# Substitutions in a minibinder against a RimI-like acetylase

The target is a ribosomal protein S18 acetylase RimI-like enzyme from Gammaproteobacteria. Its site combines a helical surface with a strand residue and several loop residues.

Target sequence: MEYGLRQATEDDYEFCYDLTKQNMYDLFCRHWGGWVDSEFRKGFVIENIQILLVHGQRIGYFCCKVSEDSIYIDNLQIASRYQGRGIGGKILSDFLDRHRDTVIKLTTFVDNPAAKLYERLDFQVVEKNGPTIKMEKNLTRLCRAPTSNAGEH

Starting minibinder, 93 residues: GLTEKDRKELYEALEDSYKEYVEKQERLVRLKKLFVEKQEEFAKAKEEGADEEEIAKTEKEVKLTKGYIDNTKRNLVIIQRDIAETIEVLENN

A model of the two together, with the target as the first chain:
């Protein structure tokens, strides 16, 4: 299934809000005592958000925060009618391929179904903190060859 | 233009949306019944003079169940919108 990405605008707020609340409300109630509108609004920074399109329809969004030495996947939300079709895995796989030289980090609830997807993409659990787990994919620290050895002539 | 494969995918998405709509309607019925039960438990705890912890617990359960109802109603609206958008793509391509 082919997908497109475009930069979010403020006109995408209601779409992102509705989709995130639809997908995450039960988890937030179970683990954090409920959904708080102002917390979602604080996290809606259009510069960090790409809108996922399939057949010209908005079907999801992908949010990441880039820092100096890592990228944090803040949110990936897909409409329920497109879940289970491999599109989340394809988006993440494409993203990981573009950023092979960077540590990729995320946090998820232990019982979020998406955790299985992250495990299949070789993210490792690095911390557990109550109902959440922090996961990382970091090939550069484990596989990086010393550059000083490349100069042996 | 939509290919035959694209049209099949959109019809499958429509079918999944209709199934989800029915599931959410059924959930809404169950949640409305549960809401009445939780309201009765809260009222009974107050009437019988339960301690503050039990009253707060039953009140929290009422509020939580109301939240699930409101969220399910919102999801039904979203599913209807998704269906309409998918139909529009099929009709315009």

The target's helical surface presents Asp18, Lys21, Gln22, Tyr25, Asp26 and Cys29, mainly to binder helix 2, which also reaches the strand residue Gln57. The target's loop residues Met1, His55, Ser80, Arg81, Tyr82 and Arg85 mainly face binder helix 1.

Structures and outcomes are computed rather than measured, with changes in binding read from how a structure prediction model scores each interface. Each mutant is made from, and compared with, the best design so far, called the template. All substitutions are in the binder.

## Contacts with target Asp18, Arg81 and Tyr82

The substitution p.Ile78Val shortens a helix 2 side chain that rests against target Asp18. Predicted affinity decreases. The mutant has no reliable placement on the target, so its contacts cannot be read, but valine may be too short to fill the same space.

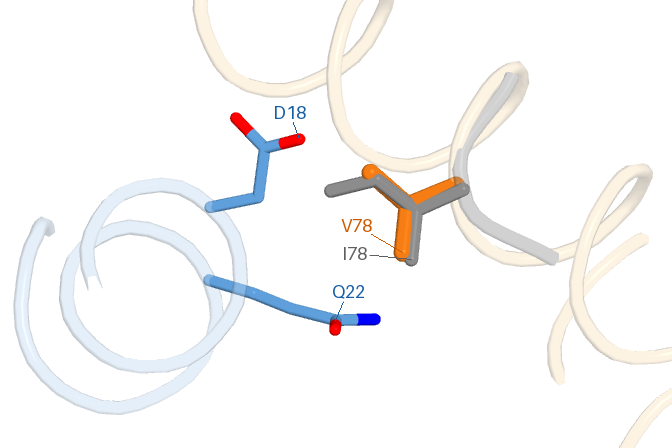
Close-up of p.Ile78Val near target Asp18 and Gln22, with the old side chain gray, the new one orange and target residues blue. The close-ups each come from a single predicted structure, whose polar contacts are dashed; the text counts only contacts that most of the models share.

On helix 1, p.Ala13Glu puts a carboxylate where a methyl group lies against target Arg81 and Tyr82. This mutant comes out behind in the prediction. Its binding geometry is uncertain. Although glutamate can pair with arginine, this spot may suit a small nonpolar group better.

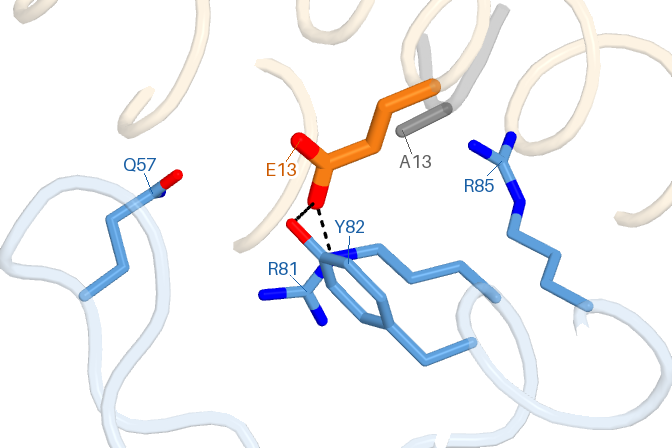
The p.Ala13Glu substitution with target Gln57, Arg81, Tyr82 and Arg85.

With p.Ile78His, an imidazole ring replaces the isoleucine touching target Asp18. The result is inferior by the score, and the starting design remains the template. No dependable complex emerges. Together with the valine mutant, this suggests that both the size and the aliphatic shape of isoleucine matter.

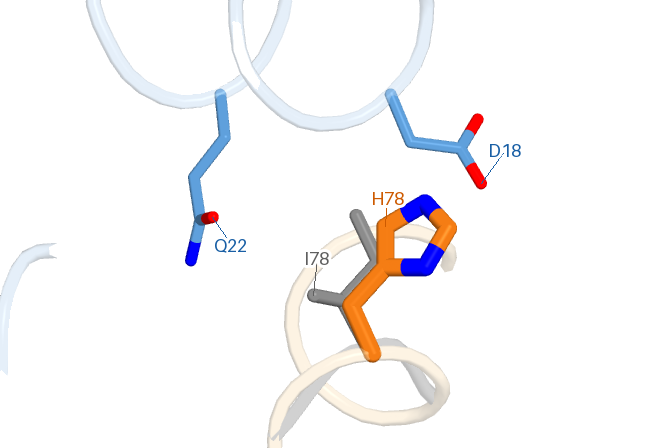
Overlay for p.Ile78His beside target Asp18 and Gln22.

## Helix 2, from target Tyr25 to Gln57

The substitution p.Tyr68Phe removes the hydroxyl from a ring lying against target Tyr25, Asp26 and Cys29. Predicted affinity increases greatly, and the mutant becomes the template. Phe68 keeps the same partners, while distant binder Glu9 gains packing against target His55 and a backbone hydrogen bond with target Arg85. A plain phenyl ring may preserve the fit without the cost of partly burying a hydroxyl, although the local contacts alone do not explain so large a gain.

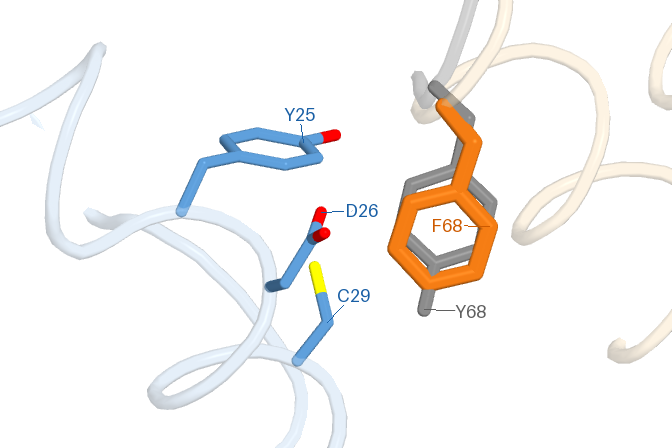
The p.Tyr68Phe substitution among target Tyr25, Asp26 and Cys29.

In this template, binder Arg74 lies against target Asp18 and forms a salt bridge with it; p.Arg74Lys exchanges its guanidinium for an amine. The change is predicted to be severely damaging. The model cannot place the mutant with confidence. Positive charge alone appears insufficient, perhaps because arginine's reach and broad hydrogen-bonding edge fit the carboxylate better.

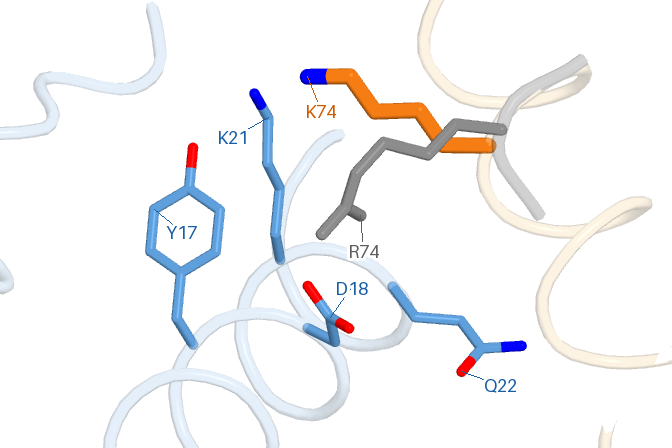
Overlay for p.Arg74Lys with target Tyr17, Asp18, Lys21 and Gln22.

Near the end of helix 2, p.Val89Asn swaps a nonpolar side chain touching target Gln57 for an amide. The mutant comes out far behind in the prediction. The binder sits differently, and Asn89 has no consistent partner on the target. Valine's packing may help hold this end of the helix in place.

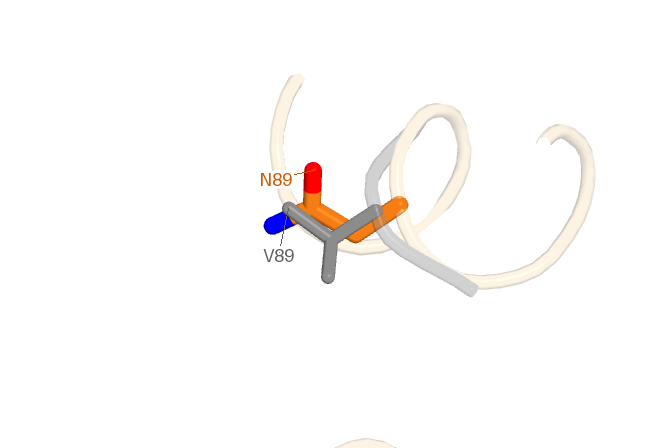
Overlay of the old and new side chains for p.Val89Asn.

## Helix 1 and the target loops

Binder Glu9 touches target Met1 and His55, hydrogen-bonds to His55 and shares a backbone hydrogen bond with Arg85. Replacing it with an aromatic residue, p.Glu9Tyr, sharply decreases predicted affinity. Tyr9 lies against target Met1, Tyr82 and Arg85, without those hydrogen bonds. Binder Leu2 and Val89 now touch target His55, while binder Leu10 loses His55 and binder Ala13 loses target Tyr82. The new packing probably fails to compensate for the disrupted polar network.

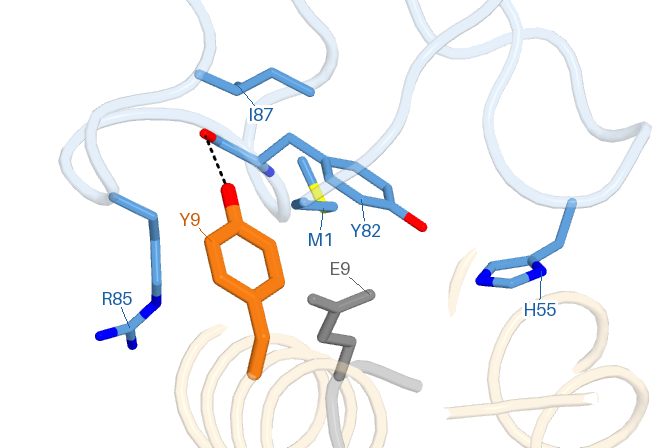
The p.Glu9Tyr substitution with target Met1, His55, Tyr82 and Arg85.

The adjacent substitution p.Leu10Phe enlarges another side chain resting on target His55. By the score, this mutant is far inferior. Phe10 still meets His55, and binder Asp6 gains a hydrogen bond to it. However, binder Glu9 loses both its packing and its hydrogen bond there, and binder Val89 parts from target Gln57. The bulkier ring seems to keep its own contact at the expense of others.

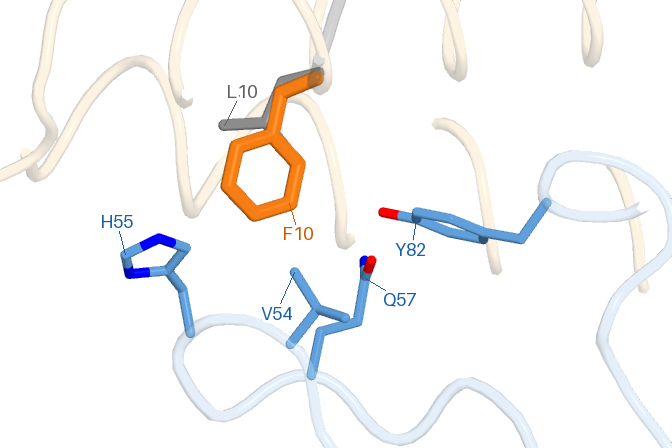
The p.Leu10Phe substitution near target Val54, His55, Gln57 and Tyr82.

In p.Ala13Ser, a hydroxyl is added to the methyl group facing target Arg81 and Tyr82. This is predicted to be highly damaging, so the template still carries only p.Tyr68Phe. The mutant's position on the target is unresolved. Since both serine and glutamate fall behind, polarity may be unwelcome here, as may any extra bulk.

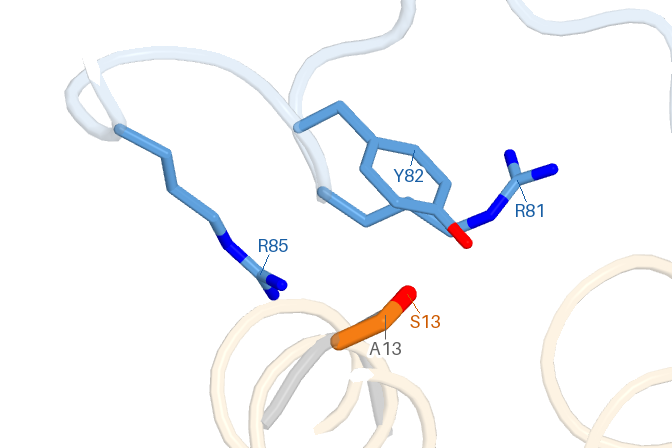
Overlay for p.Ala13Ser with target Arg81, Tyr82 and Arg85.

## Polar contacts along helix 2

The substitution p.Asn71Gln lengthens an amide side chain that touches target Tyr25. The mutant comes out ahead in the prediction and becomes the template, retaining Phe68. Gln71 keeps the Tyr25 contact and also reaches target Lys21. The added methylene probably lets it span these residues, which lie a helical turn apart, and glutamine's greater helix propensity may also help.

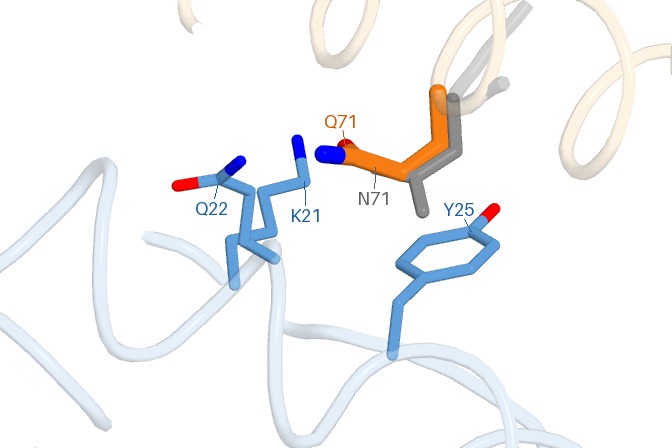
The p.Asn71Gln substitution beside target Lys21, Gln22 and Tyr25.

Binder Glu85 only grazes target Gln57 in this template, and p.Glu85Lys reverses its charge. A large decrease in predicted affinity follows. No trustworthy binding arrangement is found, and the faint original contact does not explain the loss. Repulsion from nearby target Arg58 is one possibility.

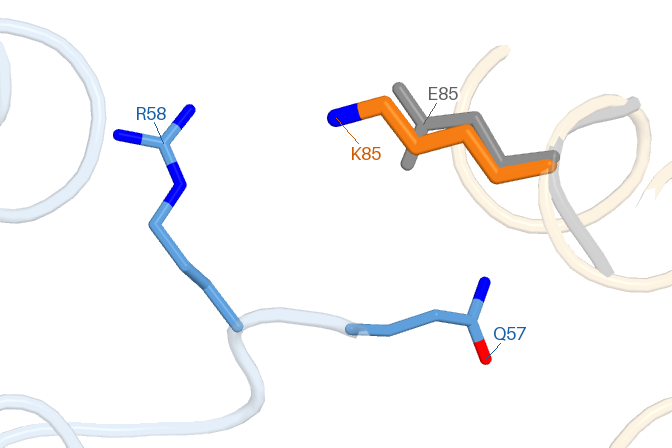
Overlay for p.Glu85Lys with target Gln57 and Arg58.

With p.Asn75Asp, the amide resting against target Gln22 becomes a carboxylate of similar size. The change is predicted to be tolerated, scoring about the same, and is not carried forward. Asp75 merely brushes Gln22, which suggests that close packing by this residue contributes little.

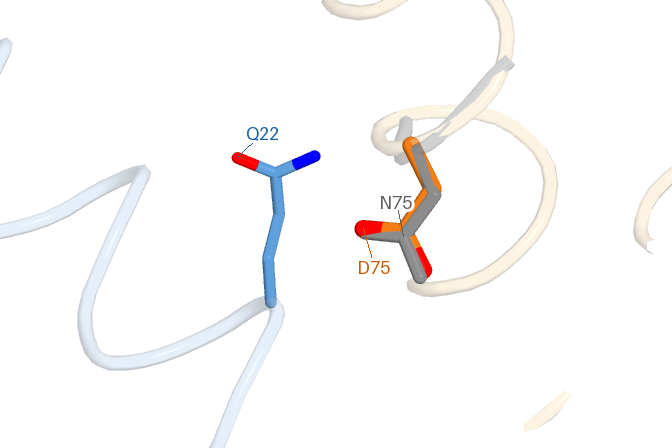
The p.Asn75Asp substitution next to target Gln22.

## Acidic positions in and around the interface

On helix 1, p.Glu40Lys reverses the charge of a residue with no persistent target contact. Predicted affinity is essentially unchanged, and the template is kept. Lys40 also lacks a lasting partner, probably because it lies too far from the site.

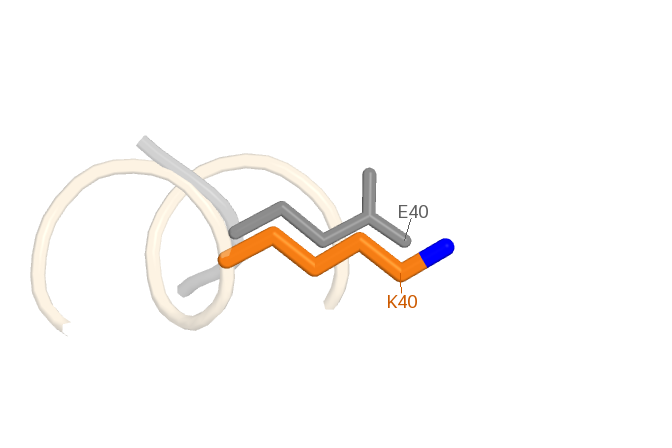
The old and new side chains for p.Glu40Lys.

The substitution p.Glu12Asp shortens a helix 1 residue joined to target Arg85 by a salt bridge and a backbone hydrogen bond. The mutant comes out roughly level in the prediction and is not adopted. Asp12 keeps the hydrogen bond but loses the salt bridge. That bridge may be dispensable because binder Asp16 also pairs with Arg85.

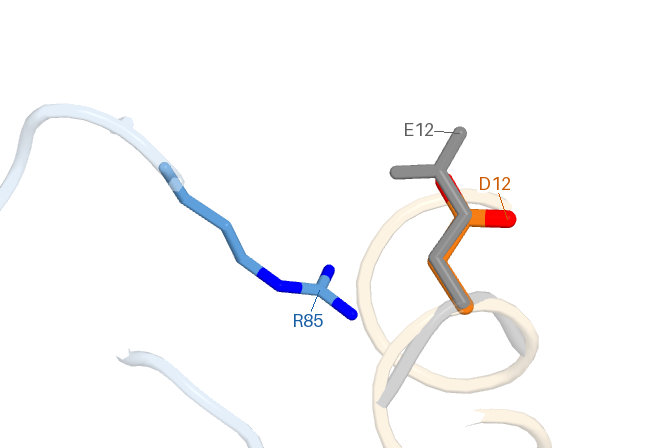
The p.Glu12Asp substitution next to target Arg85.

On helix 2, p.Asp82Glu lengthens a residue that lies against target Arg81 and forms a salt bridge with it. The mutant is far inferior by the score and is set aside. The binder adopts a different placement, with Glu82 paired to target Arg120. The original arrangement seems to depend on aspartate's shorter reach.

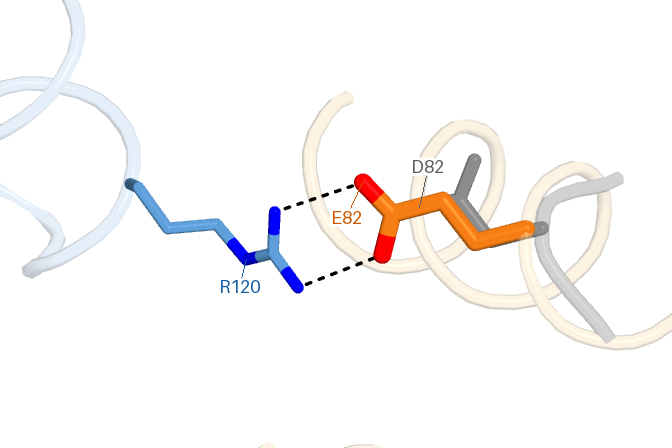
Overlay for p.Asp82Glu with target Arg120.

## The whole interface

The best design overall is p.Tyr68Phe/p.Asn71Gln. It comes out far ahead of the starting design in the prediction, and its interface is modelled with confidence.

Final sequence: GLTEKDRKELYEALEDSYKEYVEKQERLVRLKKLFVEKQEEFAKAKEEGADEEEIAKTEKEVKLTKGFIDQTKRNLVIIQRDIAETIEVLENN

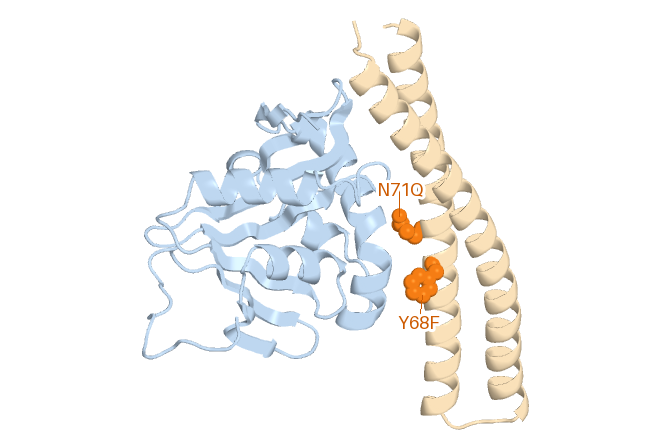
The final complex, with the target pale blue, the binder pale orange and the side chains of p.Tyr68Phe/p.Asn71Gln as orange spheres.

Along the target's helical surface, the predictions favor a hydroxyl-free aromatic ring at binder position 68, against target Tyr25, Asp26 and Cys29, and glutamine at 71, spanning target Lys21 and Tyr25. Around target Asp18, they favor arginine at binder position 74 for the salt bridge and isoleucine at 78 for packing.

At the loops and strand, they favor binder Glu9 for hydrogen bonding and Leu10 for packing at target His55. They also prefer the small, nonpolar binder Ala13 against target Arg81 and Tyr82, the short binder Asp82 paired with target Arg81, and nonpolar binder Val89 against target Gln57.

Binder positions 12, 40 and 75 tolerate the substitutions tried. The predictions argue against aromatic bulk at 9 or 10, polar replacements at 13, 78 or 89, and lysine at 85. They also disfavor the seemingly conservative exchanges at 74, 78 and 82, where side-chain length and shape appear to matter even when charge or hydrophobic character is preserved.